The target is 5-hydroxyisourate hydrolase from Agaricomycetes, an enzyme of uric acid breakdown, though the sequence here may cover only one domain. Its binding site spans strands and loops, mixing hydrophobic side chains with histidines and arginines. The binder is a nanobody of 119 residues. All structures and binding effects described here are computed rather than measured.

Target sequence: MSRSPITCHILDSSLGKPAAGVQVRLQECKPSTTNVDVWESLAEGETDSDGRCTNLLPVSTSLRAGGLYKMVFKVKPYFEQSDRKCFYPWVEIPFEVVNAEEHYHIPLLISPYSYTTYRGS

Starting binder: QLQLVESGGGLVQPGGSLRLSCEASGSIVSDYLMAWYRQAPGKQRELVAWILYDGSTKYADSVKGRFTISRDNAKNTVYLQMNSLRPEDTAIYYCAAINPLDHDERFHWGKGTPVTVSS

Co-folded model of the target and the binder:
């Protein structure tokens, strides 16, 4: 079954549960004539009750081989809704698309003062 | 299905030590992000320690230097060595696992093992 080429999953590691309602943005690094990286927003979404965002891009979307992308996770409002202070205003996870035919999954484990990511599948 | 069974809890005096074990069946622990959580009466569950598939570890500030998480892949078991125990460590301790597969990235929980620290 075809999937959106980029998905994410956010888990609240401090409480051991999915992090629902987290705003997410996907960006692509565009070529520039300067030394400054330029990031273009490609999609926005919100994690569902299982902490997932699985339809950021249409399933027919071709990623750019060799392209640089990043996920932006708006984690601070999530923590503030439960009266928890969060050190991070947001979390950014850049990644490289080597094979444009592959699916890329970006997991994120969050707590108020720490986060962890790994290459998911 | 992954099943987690904790053991090693009990009554211990302040300053004492306990070693908790979490024996897994149905899957291999080295494929998971493994953790220990605890919940004291009337409190929210909190992370104590975790160990990633690459062996790196992280600890709650309240237990750093006193607790050590480790993994024995041959026995399919994760341990929590608890030293210099304090009354505030009294809680039910839960083993947890997170499957890194996209479909199964959910918390899997053991039944818990109670630890009481009192004089």

Numbering is sequential along each chain and follows no antibody scheme. At the start, the binder's framework meets the target's Ser13, Leu15 and Gly16, its CDR2 loop reaches Ser13, Ser114 and Tyr118, and its CDR3 loop covers a stretch that includes target His9, Leu11 and Tyr118. Each variant is made from and compared with the reference, meaning the best design so far.

## Variant 1

Binder Asp102 only grazes target Ser121, as binder His103 does target Arg52. Is Asp102→Gln/His103→Trp deleterious to binding?

Prediction: No, it is neutral, and the reference stays. Gln102 has no steady contact, while Trp103 lies against target His105 and makes a backbone hydrogen bond to target Arg52. Binder Glu105 loses hydrogen bonds to target His9 and His105, so gains and losses may cancel.

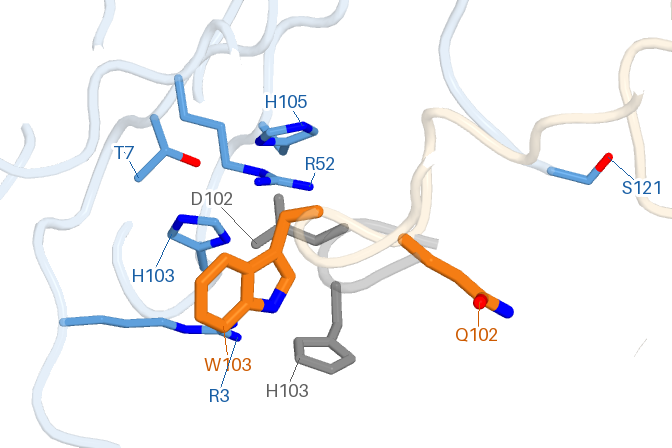
Asp102→Gln/His103→Trp near target Arg52, His105 and Ser121, with old side chains gray, new ones orange and target residues blue. Only one of the repeated predictions is pictured each time, with dashes for its possible hydrogen bonds; the text counts only contacts that most of the models share.

## Variant 2

Binder Pro100 rests on target Tyr118, and binder His103 brushes target Arg52. What happens to binding with Pro100→Glu/His103→Glu?

Prediction: Binding probably improves, and this becomes the reference. Glu100 keeps the tyrosine contact, Glu103 skims target Arg3 and Arg52, and binder Glu105 gains a backbone hydrogen bond to Arg52. Negative charge may suit these arginines, though neither mutation is tested alone.

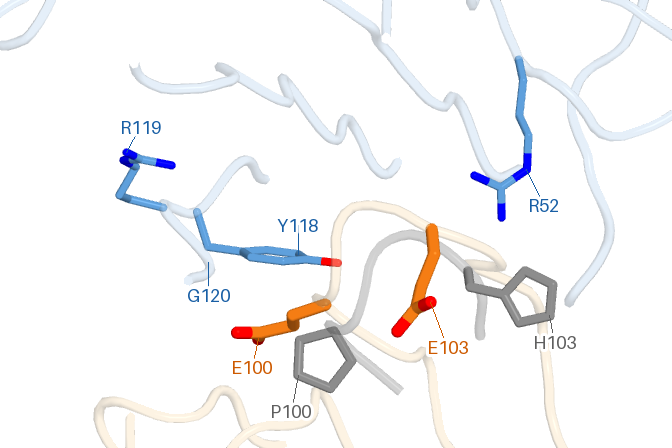
Pro100→Glu/His103→Glu beside target Arg52, Tyr118 and Arg119.

## Variant 3

Binder Asp102 has no steady contact, whereas Phe107 packs against target Leu11, Gly16 and Lys17. Is the Asp102→Gly/Phe107→Thr variant a weaker or stronger partner?

Prediction: Far weaker, it appears, so it is dropped. The binder cannot be placed reliably on the target. Threonine probably covers too little of the patch beneath the ring, and glycine may also loosen the loop.

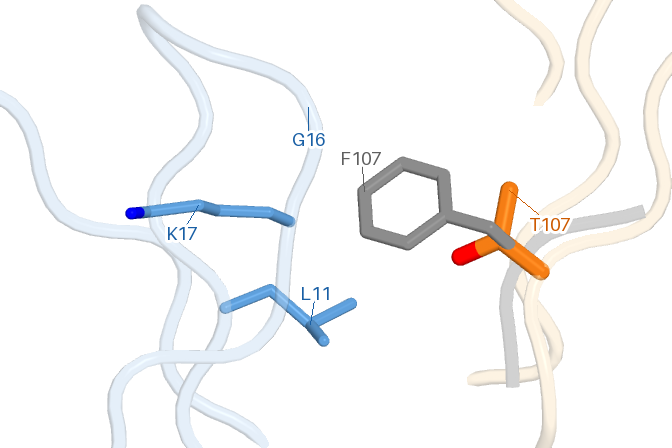
Phe107→Thr, laid onto the earlier design's pose, with target Leu11, Gly16 and Lys17.

## Variant 4

Binder Asp104 grazes target Arg52. Binder Glu105 lies against target His9, hydrogen-bonds to it, and makes a backbone hydrogen bond to Arg52. Is Asp104→Glu/Glu105→Leu deleterious to binding?

Prediction: Yes, deleterious, and the reference holds. Glu104 still hardly reaches Arg52. Leu105 touches His9 and Arg52 without either hydrogen bond, which suggests that hydrophobic bulk is a poor exchange in this polar spot.

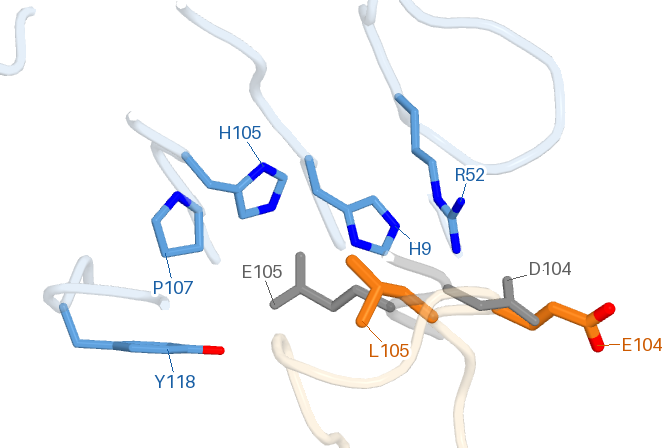
Asp104→Glu/Glu105→Leu near target His9, Arg52 and His105.

## Variant 5

Binder Leu52 lightly touches target Thr116, while Glu105 bonds to target His9 and Arg52. What happens when the binder carries Leu52→Ile/Glu105→Tyr?

Prediction: Binding probably deteriorates, so neither mutation is kept. Ile52 has no lasting contact. Tyr105 meets His9 through packing and a backbone hydrogen bond, but the bond to Arg52 is gone. A bulky residue here may again displace the loop's backbone.

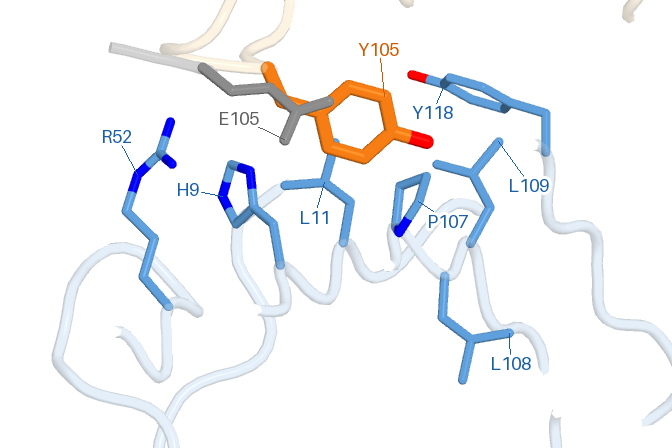
Glu105→Tyr among target His9, Leu11 and Arg52.

## Variant 6

Binder Trp50 sits against target Ser13, and Glu100 against target Tyr118. Is Trp50→Tyr/Glu100→Asp a weaker or stronger partner?

Prediction: Apparently neither, leaving the reference unchanged. Tyr50 contacts target Leu109 and hydrogen-bonds to target Thr116, while Asp100 stays on Tyr118. Both mutations conserve the side chain's character, which may explain the even trade.

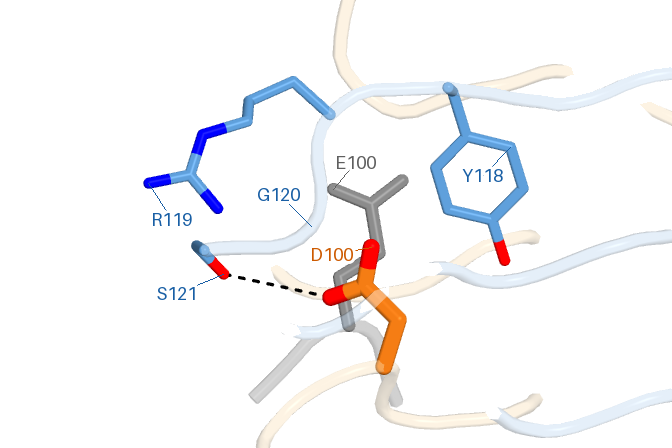
Glu100→Asp beside target Tyr118, Arg119 and Gly120.

## Variant 7

Binder Glu100 contacts target Tyr118, and Phe107 covers target Leu11, Gly16 and Lys17. Is Glu100→Ser/Phe107→His deleterious to binding?

Prediction: Yes, and the pair is set aside. The modelled placement is too uncertain to assign new contacts. Histidine keeps a ring but may be too small and polar for the Leu11 patch, although serine could share the blame.

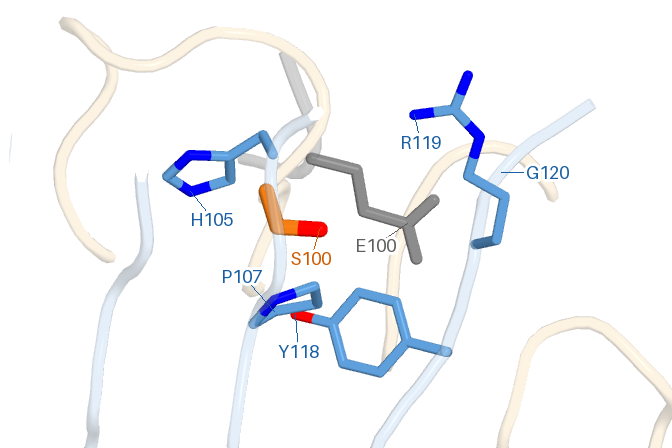
Glu100→Ser near target Pro107, Tyr118 and Arg119.

## Variant 8

Binder Asp102 lacks a steady partner, while Phe107 lies on the target's Leu11 patch. What happens to binding with Asp102→Thr/Phe107→Ala?

Prediction: Binding probably deteriorates sharply, and the reference stays. No dependable binding arrangement emerges. Position 102 tolerates a change in variant 1, so losing the phenyl ring is the likelier cause.

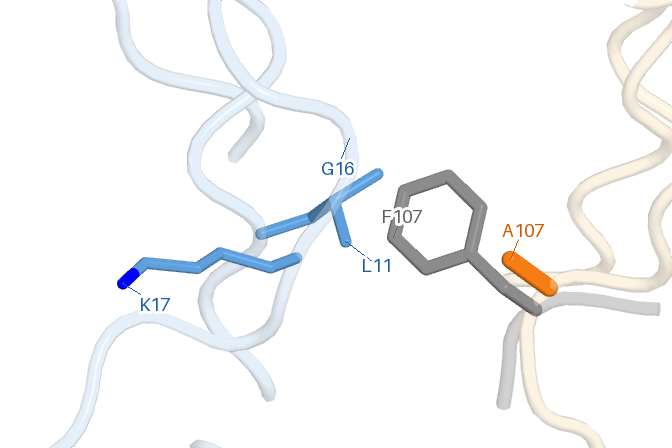
Phe107→Ala with target Leu11, Gly16 and Lys17.

## Variant 9

Binder Ile98 presses on target Leu11, and binder Glu103 skims target Arg3 and Arg52. Is Ile98→Tyr/Glu103→Trp a weaker or stronger partner?

Prediction: Weaker, it appears, and it is not kept. Its position on the target is uncertain. Tryptophan at 103 is tolerated in variant 1, so crowding by Tyr98 is plausible, but here a negative charge near the arginines is also lost.

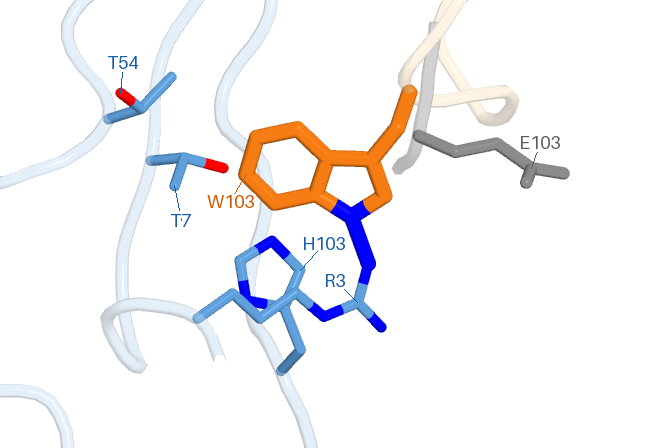
Binder Glu103→Trp near target Arg3, Thr7, Thr54 and His103.

## Variant 10

Binder Glu105 bonds to target His9 and Arg52, and Phe107 covers the target's Leu11 patch. Is Glu105→Asp/Phe107→Asn deleterious to binding?

Prediction: Yes, deleterious, so the reference stands. The new contacts cannot be read with confidence. A small polar amide probably replaces the hydrophobic ring poorly, and the shorter acid's share is unknown.

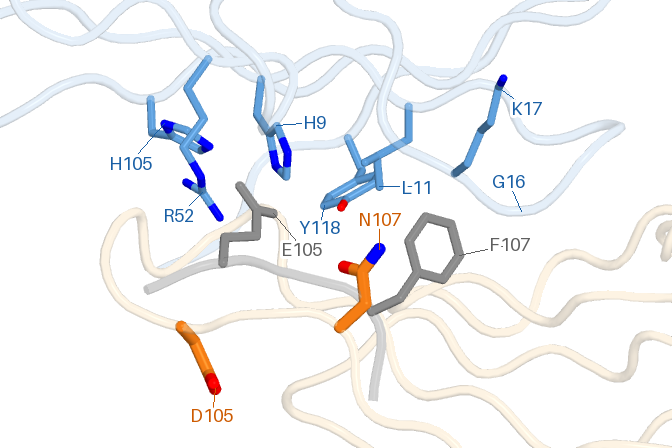
Glu105→Asp/Phe107→Asn, laid onto the earlier design's pose, with target His9, Leu11, Lys17 and Arg52.

## Variant 11

Binder Glu100 leans on target Tyr118, and Asp104 grazes target Arg52. What happens when the binder carries Glu100→Ile/Asp104→Asn?

Prediction: Binding probably improves, and both mutations enter the reference. Ile100 packs against target Leu11, Pro107, Leu109 and Tyr118, while Asn104 remains at the fringe of Arg52. Binder Lys58 shifts its hydrogen bond from target Ser114 to Thr116. Filling a hydrophobic hollow with a branched, uncharged side chain is a plausible reason, though the gain belongs to the pair.

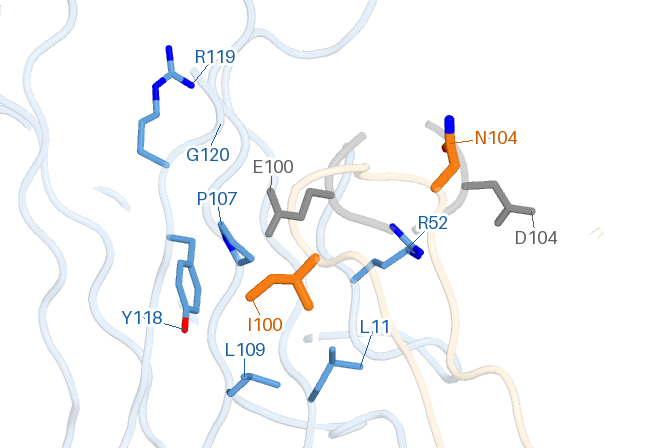
Glu100→Ile/Asp104→Asn with target Leu11, Arg52, Pro107, Leu109 and Tyr118.

## Variant 12

Binder Leu33, in CDR1, rests on target Tyr118, and Ile98 on target Leu11. Is Leu33→Asp/Ile98→Thr a weaker or stronger partner?

Prediction: Weaker, it appears, and it is dropped. Both contacts persist, and Asp33 even adds a hydrogen bond to Tyr118. That bond may not repay the cost of stripping water from polar groups placed against a hydrophobic surface.

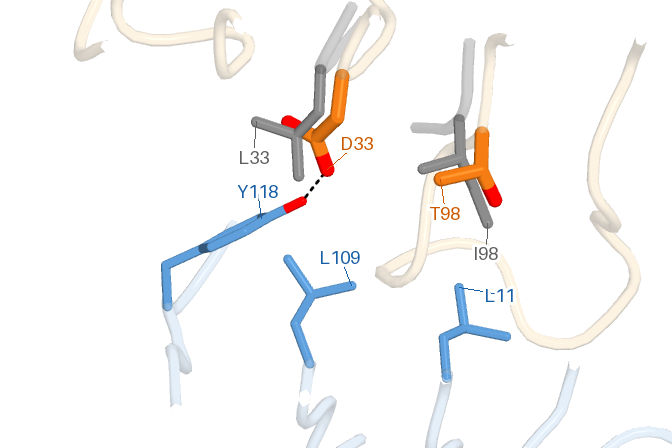
Leu33→Asp/Ile98→Thr beside target Leu11, Leu109 and Tyr118.

## Variant 13

Binder Leu33 touches target Tyr118, while Ile100 reaches target Leu11, Pro107, Leu109 and Tyr118. Is Leu33→Ile/Ile100→Val deleterious to binding?

Prediction: No, it is neutral, and the reference is retained. Ile33 stays on Tyr118, and Val100 gives up only Leu11. Hydrophobic character seems to matter more here than exact shape.

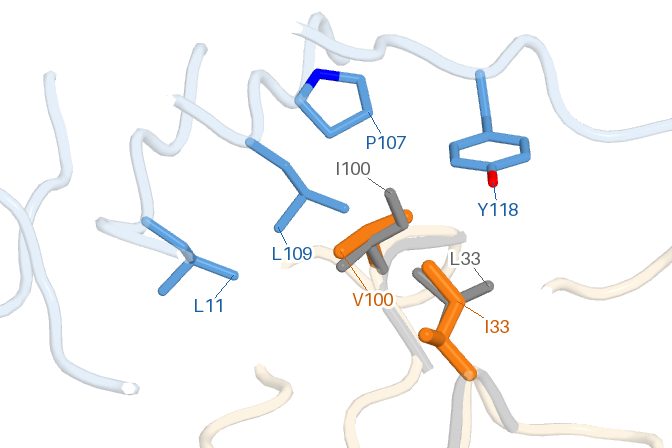
Leu33→Ile/Ile100→Val with target Leu11, Pro107, Leu109 and Tyr118.

## Variant 14

Binder Leu52 and Asn104 make only glancing contact with target Tyr118 and Arg52, respectively. What happens to binding with Leu52→Ser/Asn104→His?

Prediction: Binding probably stays level, so nothing is carried forward. Ser52 settles against Tyr118, and His104 scarcely meets Arg52. Both side chains seem peripheral enough to vary.

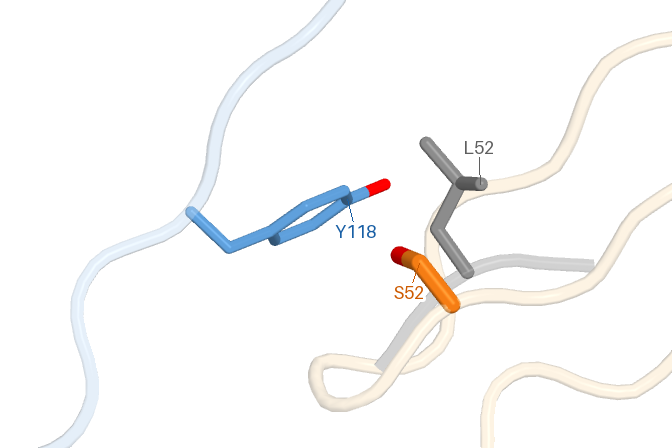
Leu52→Ser next to target Tyr118.

## Variant 15

Binder Leu33 lies on target Tyr118, and Asn104 brushes target Arg52. Is Leu33→Ile/Asn104→Gln a weaker or stronger partner?

Prediction: Apparently neither, and the reference holds. Both new residues keep the old contacts, as might be expected of conservative mutations. Binder Glu105 gains hydrogen bonds to target His9 and His105, while binder Lys58 loses its bond to target Thr116.

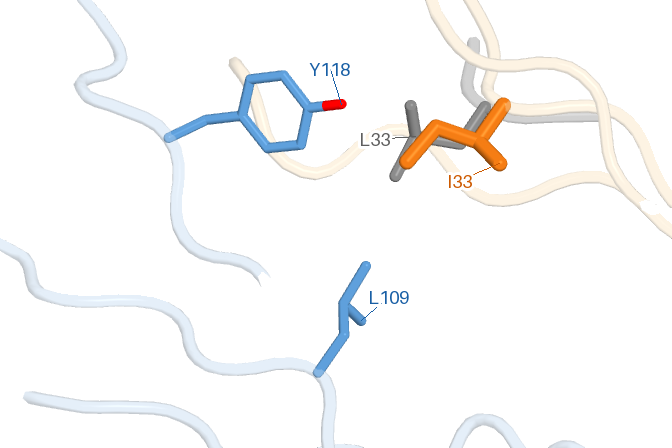
Leu33→Ile near target Leu109 and Tyr118.

## Variant 16

Binder Ser30, in CDR1, has no steady contact, and Leu52 just reaches target Tyr118. Is Ser30→Ile/Leu52→Pro deleterious to binding?

Prediction: No, it is neutral, and the reference stays. Neither new residue engages the target consistently, so there is probably little to gain or lose.

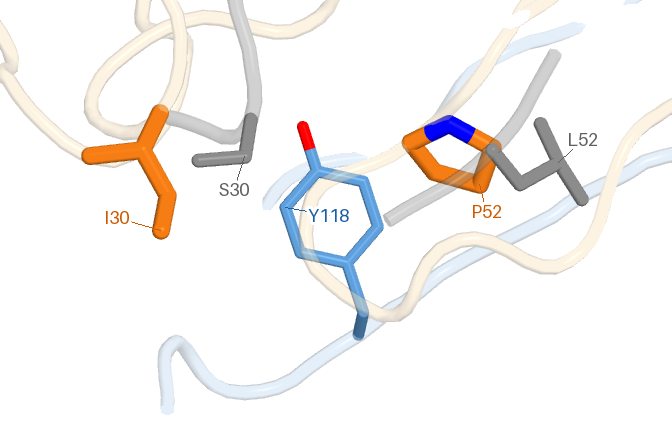
Ser30→Ile/Leu52→Pro with target Tyr118.

## Variant 17

Binder Asn104 grazes target Arg52, and in this reference Glu105 holds only its backbone hydrogen bond to that arginine. What happens when the binder carries Asn104→Gln/Glu105→Gly?

Prediction: Binding probably improves, and this becomes the reference. Gln104 and Gly105 both make backbone hydrogen bonds to Arg52. Glycine may let the loop turn toward the arginine while shedding an idle side chain. Gln104 brings no evident gain in variant 15, which fits that reading without isolating glycine's effect.

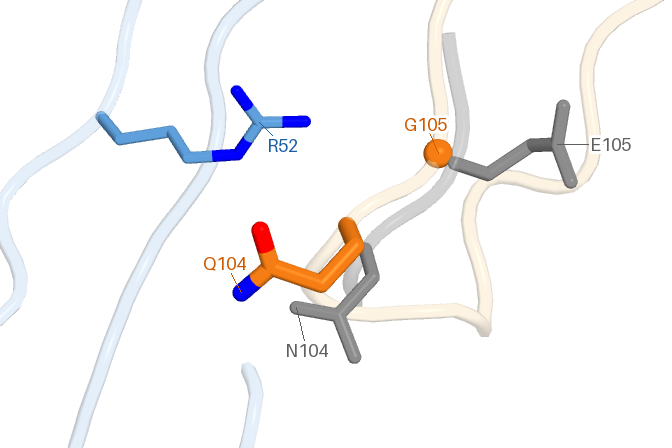
Asn104→Gln/Glu105→Gly beside target Arg52.

## Variant 18

Binder Leu33 rests on target Tyr118, and Gln104 has a backbone hydrogen bond to target Arg52. Is Leu33→Asn/Gln104→Asp a weaker or stronger partner?

Prediction: Much weaker, it appears, and it is not kept. Asp104 retains the backbone bond, and Asn33 both touches and hydrogen-bonds to Tyr118. However, binder Leu101 loses its packing with target Tyr118 and Gly120, as does binder Tyr37 with target Leu15. As in variant 12, a polar residue at 33 may suit this surface poorly, though Asp104 could contribute.

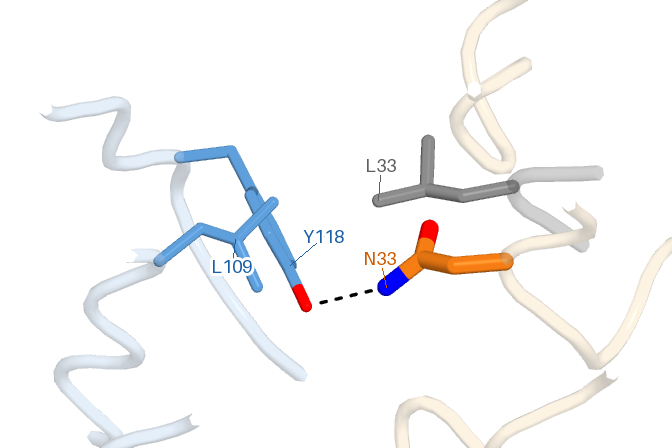
Leu33→Asn near target Leu109 and Tyr118.

## What the target wants

The best design overall is variant 17, which differs from the start by Pro100→Ile/His103→Glu/Asp104→Gln/Glu105→Gly. It is predicted to bind far better than the start, and its interface is modelled with confidence.

Final binder: QLQLVESGGGLVQPGGSLRLSCEASGSIVSDYLMAWYRQAPGKQRELVAWILYDGSTKYADSVKGRFTISRDNAKNTVYLQMNSLRPEDTAIYYCAAINILDEQGRFHWGKGTPVTVSS

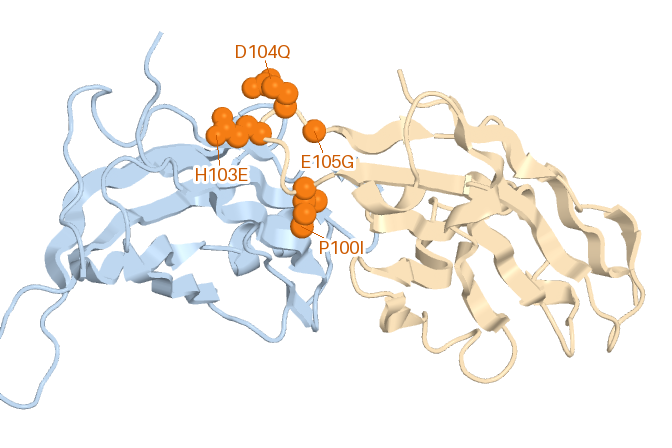
The whole final complex, with the target pale blue, the binder pale orange and side chains that differ from the start as orange spheres.

The predictions favor a hydrophobic center. Binder Phe107 covers target Leu11, Gly16 and Lys17, and binder Ile98 also meets Leu11. Isoleucine or valine at binder position 100 fits against target Pro107, Leu109 and Tyr118, and leucine or isoleucine at binder position 33 suits that same tyrosine.

At the polar edge, they favor backbone hydrogen bonds from binder residues 103 to 105 to target Arg52, with glutamine at 104 and glycine at 105. In that setting, binder Glu103 forms a salt bridge with target Arg3 and a hydrogen bond to target His103. The binder's framework residues Tyr37, Gln44, Arg45, Leu47 and Trp109 hold the target's Ser13 to Gly16 stretch, though no variant tests them. Binder positions 30 and 52 appear permissive.

Because the mutations come in pairs, the cautions are inferences. The predictions argue against small or polar replacements for binder Phe107, polar residues at 33 even when they add a hydrogen bond, tyrosine or threonine at 98, and bulky hydrophobic side chains at 105.